# Designing a minibinder for a BadM/Rrf2 family regulator

The target, a BadM/Rrf2 family transcriptional regulator from Commensalibacter: MQISLYTDYALRVLVYLSIHQNRLSSINEIATCYDISQNHLMKVVHHLGKADLISTVRGRKGGLQLSRPPSEITLGSIVRHTEDTEQPIKCGKCIIKEACAIKTIIHKAFDAFYNVLDQYTLDCILQDYDKLEVLLTTIRPQHIDCKTTFS

The starting binder, 86 residues long: NWPSDDEIDEMYNEVKKYIPGEDLGQLMYDILELYDELYEEGVDNISDDEADYRFKDVVSEYVEEGDEAYDNLLKIFKKYFEIMKQ

Folding the sequences together gives this model.
Amino acid sequence: MQISLYTDYALRVLVYLSIHQNRLSSINEIATCYDISQNHLMKVVHHLGKADLISTVRGRKGGLQLSRPPSEITLGSIVRHTEDTEQPIKCGKCIIKEACAIKTIIHKAFDAFYNVLDQYTLDCILQDYDKLEVLLTTIRPQHIDCKTTFS
Amino acid sequence: NWPSDDEIDEMYNEVKKYIPGEDLGQLMYDILELYDELYEEGVDNISDDEADYRFKDVVSEYVEEGDEAYDNLLKIFKKYFEIMKQ
Repeated sequence: MQISLYTDYALRVLVYLSIHQNRLSSINEIATCYDISQNHLMKVVHHLGKADLISTVRGRKGGLQLSRPPSEITLGSIVRHTEDTEQPIKCGKCIIKEACAIKTIIHKAFDAFYNVLDQYTLDCILQDYDKLEVLLTTIRPQHIDCKTTFS
Repeated sequence: NWPSDDEIDEMYNEVKKYIPGEDLGQLMYDILELYDELYEEGVDNISDDEADYRFKDVVSEYVEEGDEAYDNLLKIFKKYFEIMKQ
């Protein structure tokens, strides 16, 4: 089982916003920092907005921010919104569905997965805040020219 | 009713013809948020005039009324709203 690209991007967005909580951040800014597609990121951000994990101010001078402090956002809540695991196994037309225990066992496994993730908040994964702030504030695209100076 | 990921990709490519890259992602987010609002209100309950007003409200944050981009963005947003109604 592999966590989806959407979940990966969602976690990156939320980490970025956690580091820059004192200002709004644009989709273009985040996409440039991580060197990822704005198109893919826009879809992820839209899903995070529907999940009330982020909020936005409209317009060119607007942007994205967390809807609440990182200490109030569990990893389980993030992954539930970015992974569709409500039906981890589809038994609709299976002839043994009423007598089969496989669906129940798989659901228990996913419950345990989310129970673990629910024990951790977004601020728990920001263990080295100062180092993350440097990495996510310093622009280092593969082809960045020499006129950008960092101390 | 909600546009598919492929339809959102198509809309993104249409919109990017009329808006600078630095504004593209945010404009797309703003319009998708508006579509969510319209969907929750019931797309059949929203008049064409109401929808037009709300599309103009979003677009005016990025381009001036009278610019070629203004009318083209409104056409794109109307197109994808009609797809959502189906």

The target's site has a helical part, including Gln38, Asn39, Met42, Lys43, His46 and Lys50, and a strand and loop bearing Thr56, Arg58, Gly59 and Arg60. All structures and effects here come from computational prediction rather than measurement.

Each trial makes one or more replacements in the parent sequence, the best binder so far, and only an improvement is carried forward.

## Trial 1: D36Y

Problem: Binder Asp36, in helix 2, hydrogen-bonds to target His46 and forms a salt bridge with Lys50. Is D36Y deleterious to binding?

Solution: Yes, it is predicted to be deleterious. Tyrosine rests against target Lys50 but keeps neither polar interaction. Removing the negative charge beside that lysine is a likely cause.

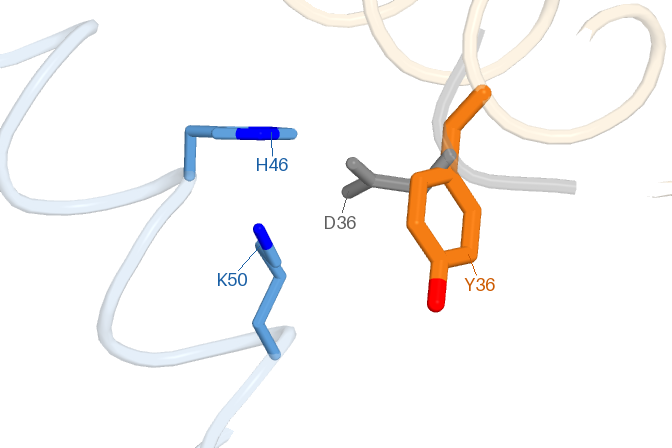
D36Y beside target His46 and Lys50, with the old side chain gray, the new one orange and target residues blue. Dashes in these pictures mark polar contacts in a single prediction; the text counts only contacts that most of the models share.

## Trial 2: D30E/V58E

Problem: Binder Asp30 touches target Arg58 and hydrogen-bonds to the Gly59 backbone, while binder Val58, in helix 3, grazes the same arginine. Is complex formation favoured or disfavoured by D30E/V58E?

Solution: Neither; predicted formation is essentially unaffected. Binder Glu30 preserves the aspartate's contacts, and Glu58 adds a salt bridge to target Arg58. That arginine already has acidic partners, so another may add little.

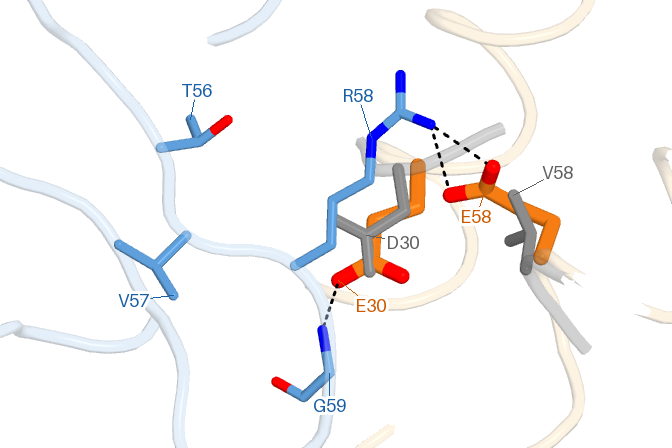
D30E/V58E with target Thr56, Val57, Arg58 and Gly59.

## Trial 3: D23Q/D36G

Problem: In helix 2, binder Asp23 pairs with target Arg60, and binder Asp36 with target His46 and Lys50. Which tag fits D23Q/D36G: better, worse or tie?

Solution: Worse, by prediction. The glutamine touches target Arg60 without a salt bridge, and the glycine makes no lasting contact. Either loss could matter, though trial 1 points toward position 36.

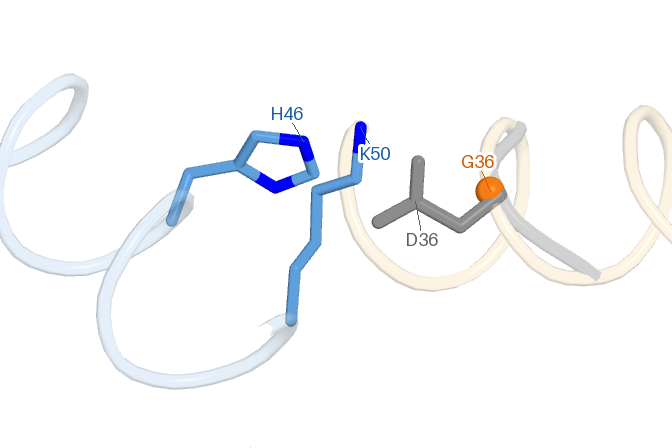
D36G with target His46 and Lys50.

## Trial 4: M28G

Problem: Binder Met28, in helix 2, lies against target Met42. Will the target be bound less tightly after M28G?

Solution: No, about equally tightly in the prediction. Glycine hardly reaches target Met42, and binder Ile8 loses touch with it too. The packing between the methionines appears dispensable.

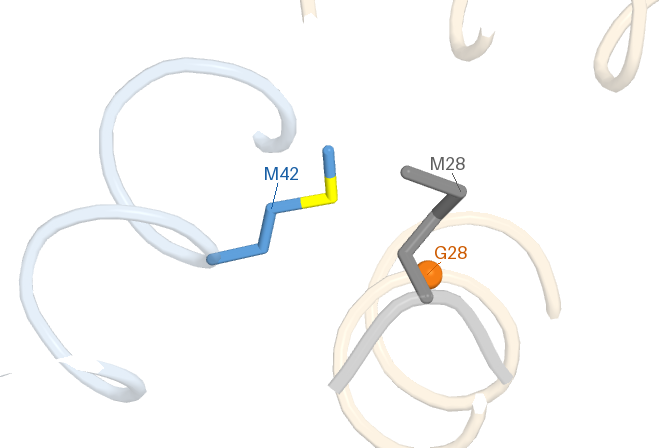
M28G with target Met42.

## Trial 5: I8Y

Problem: Binder Ile8, in helix 1, sits against target Met42 and Lys43. Would the I8Y variant bind less well than the parent sequence?

Solution: Yes, it is expected to bind less well. Tyrosine keeps those contacts and adds a hydrogen bond to target His46, so the contacts do not explain the decline. Perhaps the larger, more polar side chain is harder to accommodate.

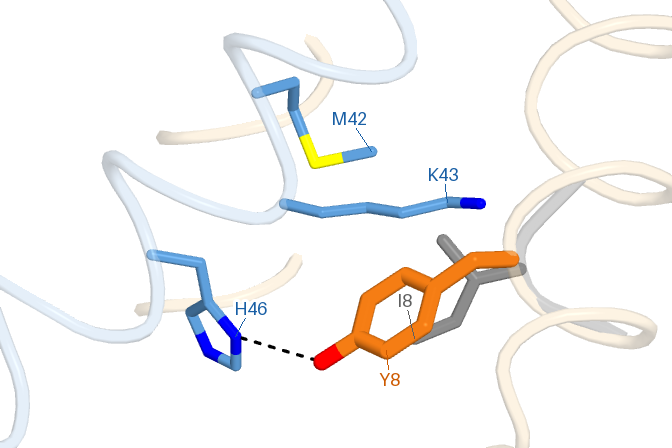
I8Y with target Met42, Lys43 and His46.

## Trial 6: G25D

Problem: Binder Gly25, in helix 2, makes a backbone hydrogen bond to target Gln38. Where does G25D land relative to the parent sequence?

Solution: Below it, as modelled. Aspartate bonds to target Asn28 instead, and binder Ile8 and Asp9 lose their hold on target Lys43. Having no side chain probably lets glycine approach closely, in a way that aspartate disturbs.

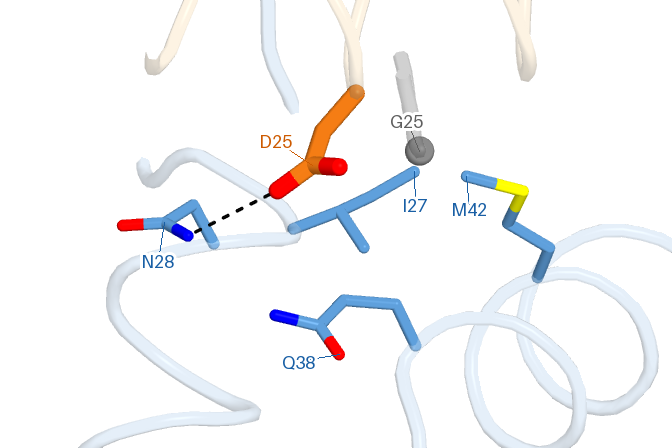
G25D with target Ile27, Asn28, Gln38 and Met42.

## Trial 7: G21E

Problem: Binder Gly21, earlier in helix 2, also bonds to target Gln38 through its backbone. Is G21E deleterious to binding?

Solution: No, it is predicted to be advantageous, and it joins the parent sequence. The backbone bond remains and no new contact accounts for the gain. Glutamate may simply support the helix better than flexible glycine does.

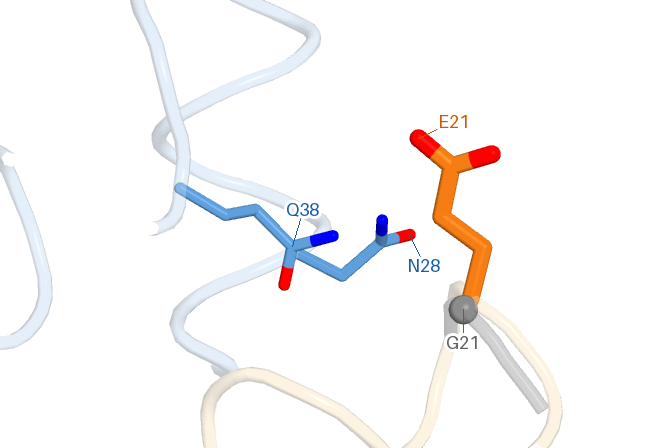
G21E with target Asn28 and Gln38.

## Trial 8: D5F/Y62T

Problem: Binder Asp5, in helix 1, brushes target Lys43. Binder Tyr62, in helix 3, covers target Gly59 and Arg60, with a backbone hydrogen bond to the latter. Does D5F/Y62T favour or disfavour complex formation?

Solution: It disfavours the modelled complex. Phenylalanine settles against target Lys43, while threonine retains the backbone bond but gives up the packing. Losing the ring over the target's loop is a plausible cause, although the replacements are not tested separately.

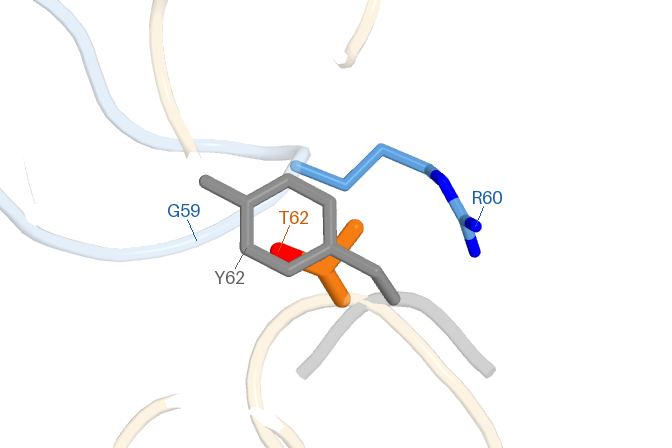
Y62T with target Gly59 and Arg60.

## Trial 9: Y29R/D36E

Problem: Binder Tyr29, midway along helix 2, nestles among target Ile27, Val45, His46 and Thr56, while binder Asp36 engages target His46 and Lys50. Is Y29R/D36E better, worse or a tie?

Solution: A predicted tie. Both positions let go of target His46, but the arginine keeps the other packing and hydrogen-bonds to target Thr56. The glutamate preserves the salt bridge to target Lys50, which supports the idea that charge is what matters at position 36.

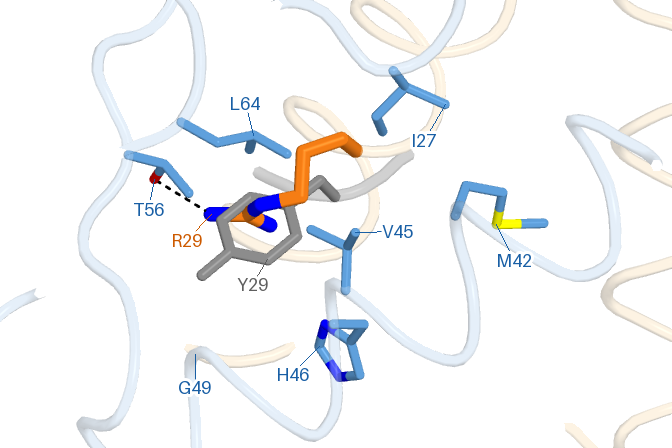
Y29R with target Ile27, Met42, Val45, His46, Gly49, Thr56 and Leu64.

## Trial 10: D23I

Problem: Binder Asp23 lies against target Arg60 in a salt bridge. Will the target be held less tightly after D23I?

Solution: No, computed binding is about equally tight. Isoleucine still touches the arginine, and the charge pairing seems expendable. This makes D36G the likelier source of the decline in trial 3.

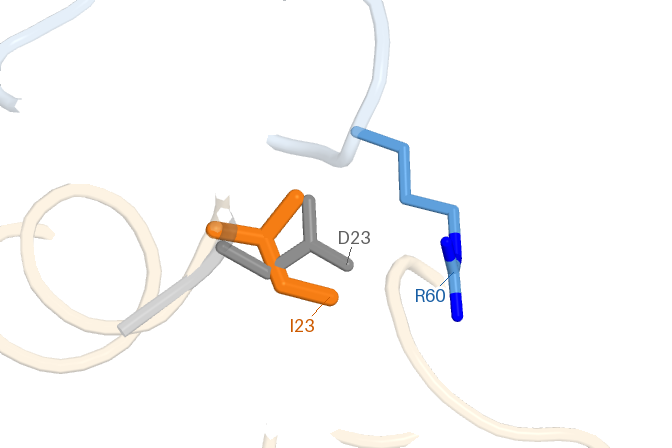
D23I with target Arg60.

## Trial 11: E21G/E22D

Problem: Binder Glu21 bonds through its backbone to target Gln38, and its neighbour Glu22 only skims target Asn28. Would E21G/E22D bind less well than the parent sequence?

Solution: Yes, less well, according to the prediction. The backbone bond survives, and the aspartate even gains a hydrogen bond to target Asn28. Undoing the helpful G21E is the simplest explanation, though E22D could contribute.

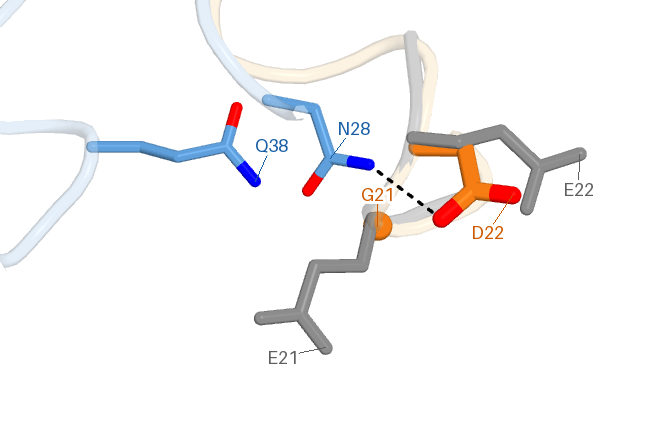
E21G/E22D with target Asn28 and Gln38.

## Trial 12: Y12H

Problem: Binder Tyr12, in helix 1, leans on target Gln38 and Asn39. Where does Y12H land relative to the parent sequence?

Solution: Below it in predicted binding. Histidine reaches target Asn39 but no longer Gln38. Its smaller, more polar ring probably covers too little of the target's helix.

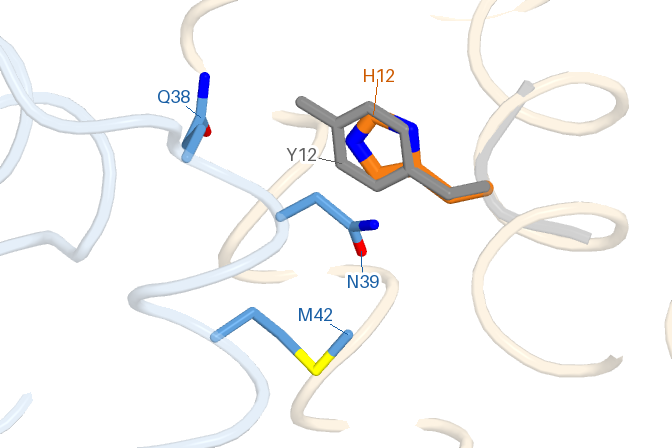
Y12H with target Gln38, Asn39 and Met42.

## Trial 13: P3L

Problem: Binder Pro3, in the loop before helix 1, has no persistent contact with the target. Is P3L deleterious to binding?

Solution: No, it is predicted to be neutral. Leucine does not engage the target either, so its hydrophobic surface presumably goes unused.

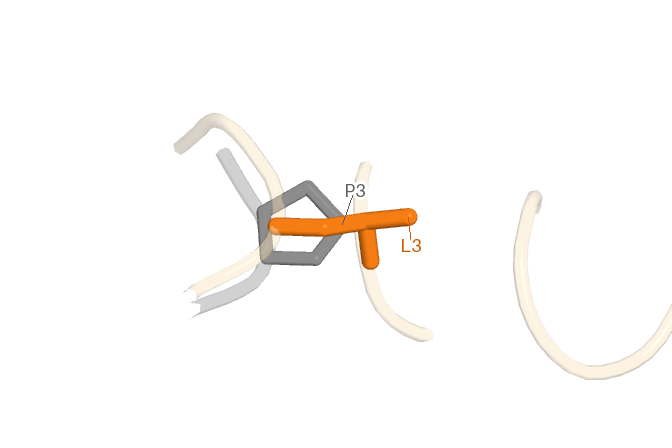
P3L, with no target residue near enough to draw.

## Trial 14: L34G

Problem: Binder Leu34, in helix 2, makes only glancing contact with target Arg58. Is complex formation favoured or disfavoured by L34G?

Solution: Neither, as computed. Glycine has the same marginal contact, suggesting that the leucine contributes little to the interface. Glycine often destabilises helices, but no such cost is evident here.

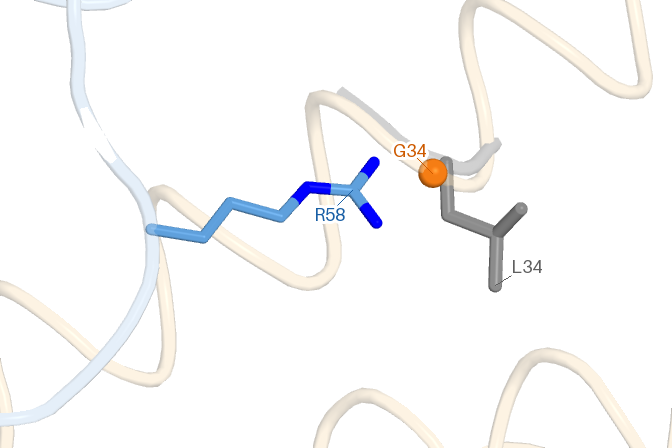
L34G with target Arg58.

## Trial 15: Y12W

Problem: The ring of binder Tyr12 rests on target Gln38 and Asn39. Which tag belongs on Y12W: better, worse or tie?

Solution: Better in the prediction, so Trp12 enters the parent sequence. Tryptophan keeps those contacts and extends to target Met42. Histidine, tyrosine and tryptophan now rank in order of size, suggesting that this patch rewards a broad aromatic surface that can reach the hydrophobic methionine.

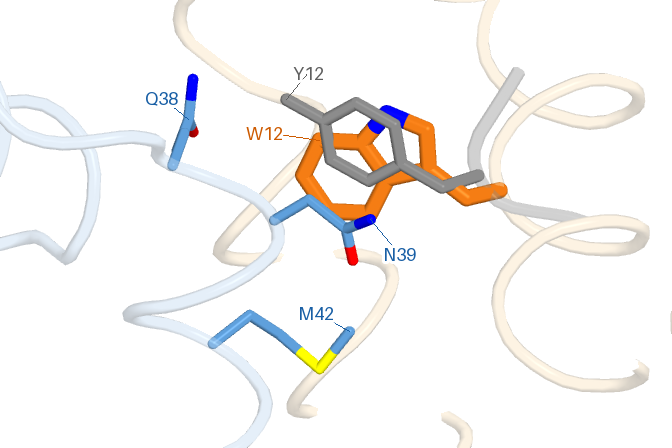
Y12W with target Gln38, Asn39 and Met42.

## Trial 16: D67S

Problem: Binder Asp67 sits in a loop after helix 3, without a regular partner on the target. Will the target be bound less tightly after D67S?

Solution: No, it is expected to be bound about as tightly. Serine also lacks a partner, which probably explains why removing the charge matters little.

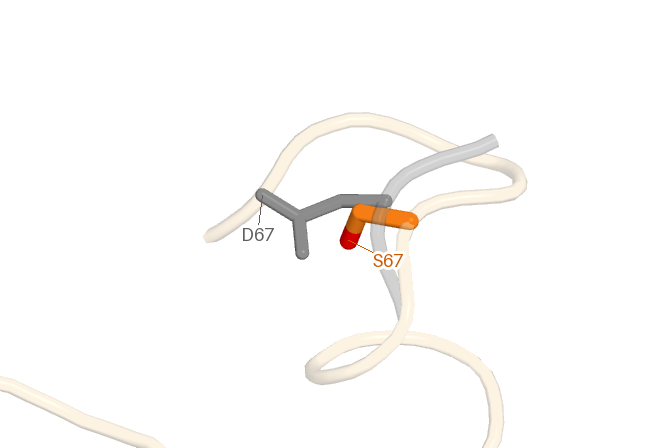
D67S, with no target residue close enough to show.

## Trial 17: E33K/Y62W

Problem: Binder Glu33, in helix 2, forms a salt bridge with target Arg58, and binder Tyr62 lies over target Gly59 and Arg60. Would E33K/Y62W bind less well than the parent sequence?

Solution: No, it is predicted to bind better, and both replacements are kept. The lysine hydrogen-bonds to target Thr56, and tryptophan retains the tyrosine's contacts. Target Arg58 trades binder Glu33 and Glu37 for Asp57, while binder Gln26 gains packing against target Ile27. The rearranged charges, the larger ring or both could be responsible.

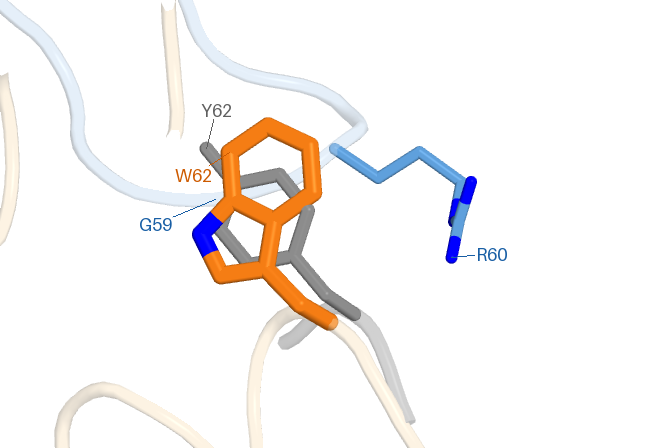
Y62W with target Gly59 and Arg60.

## Trial 18: D5E/E40D

Problem: Binder Asp5 scarcely reaches target Lys43, and binder Glu40, late in helix 2, has no stable target contact. Where does D5E/E40D land relative to the parent sequence?

Solution: On par, as modelled. Binder Glu5 is long enough to form a salt bridge with target Lys43, while binder Asp40 stays unengaged. The lysine already pairs with binder Asp9, so the new bridge may be redundant.

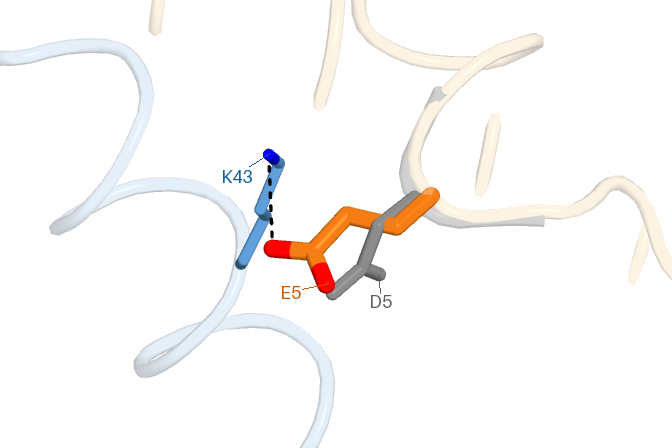
D5E with target Lys43.

## Trial 19: Q26N/W62Y

Problem: Binder Gln26, in helix 2, touches target Ile27 and hydrogen-bonds to its backbone, while binder Trp62 covers target Gly59 and Arg60. Is Q26N/W62Y deleterious to binding?

Solution: No, the predicted effect is neutral. Asparagine keeps the backbone bond and shifts its packing to target Ser26. Tyrosine maintains the loop contacts and adds a hydrogen bond to the backbone of target Gly59. Either ring seems acceptable, although the paired replacement could mask a difference.

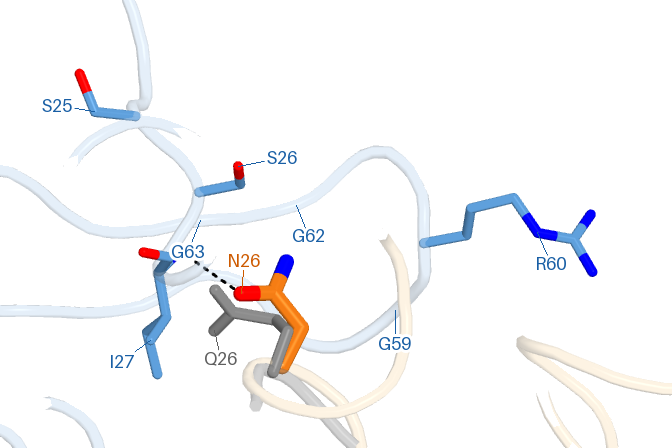
Q26N with target Ser25, Ser26, Ile27, Gly59, Arg60, Gly62 and Gly63.

## The final design

The best design carries Y12W/G21E/E33K/Y62W. Its predicted binding is far better than that of the starting binder, and its interface is modelled with confidence.

Final sequence: NWPSDDEIDEMWNEVKKYIPEEDLGQLMYDILKLYDELYEEGVDNISDDEADYRFKDVVSEWVEEGDEAYDNLLKIFKKYFEIMKQ

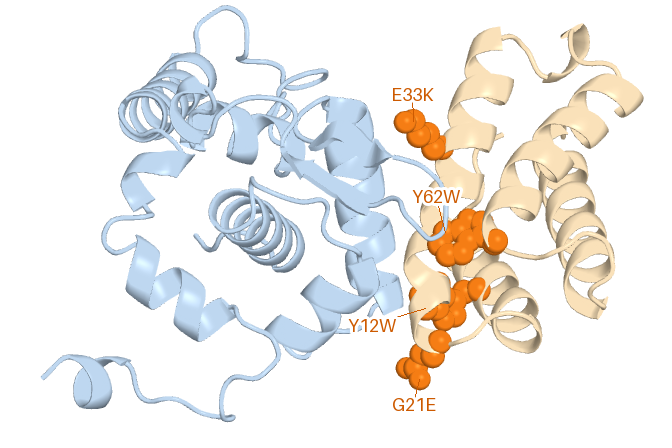
The final complex, with the target pale blue, the binder pale orange and side chains that differ from the start as orange spheres.

## What does this target want from a binder?

Helix 2 carries the centre of the interface. There the predictions favour glycine at binder position 25, close to target Gln38, glutamate over glycine at 21, and an acid at 36 facing target Lys50. Position 29 suits a large side chain spanning target Ile27, Val45 and Thr56, with arginine tolerated alongside D36E. An amide at 26 and an acid at 30 supply hydrogen bonds to the target's backbone.

On the other helices, the predictions favour aromatic rings: tryptophan at binder position 12 against target Gln38, Asn39 and Met42, and apparently tyrosine or tryptophan at 62 over target Gly59 and Arg60. Lysine at 33 is favoured together with binder Trp62, but is untested alone.

The predictions argue against removing the charge at binder position 36, placing aspartate at 25 or tyrosine at 8, shrinking the ring at 12 and, less certainly, losing the ring at 62. Extra salt bridges to target Lys43 or Arg58, which already have acidic partners, bring no evident predicted gain.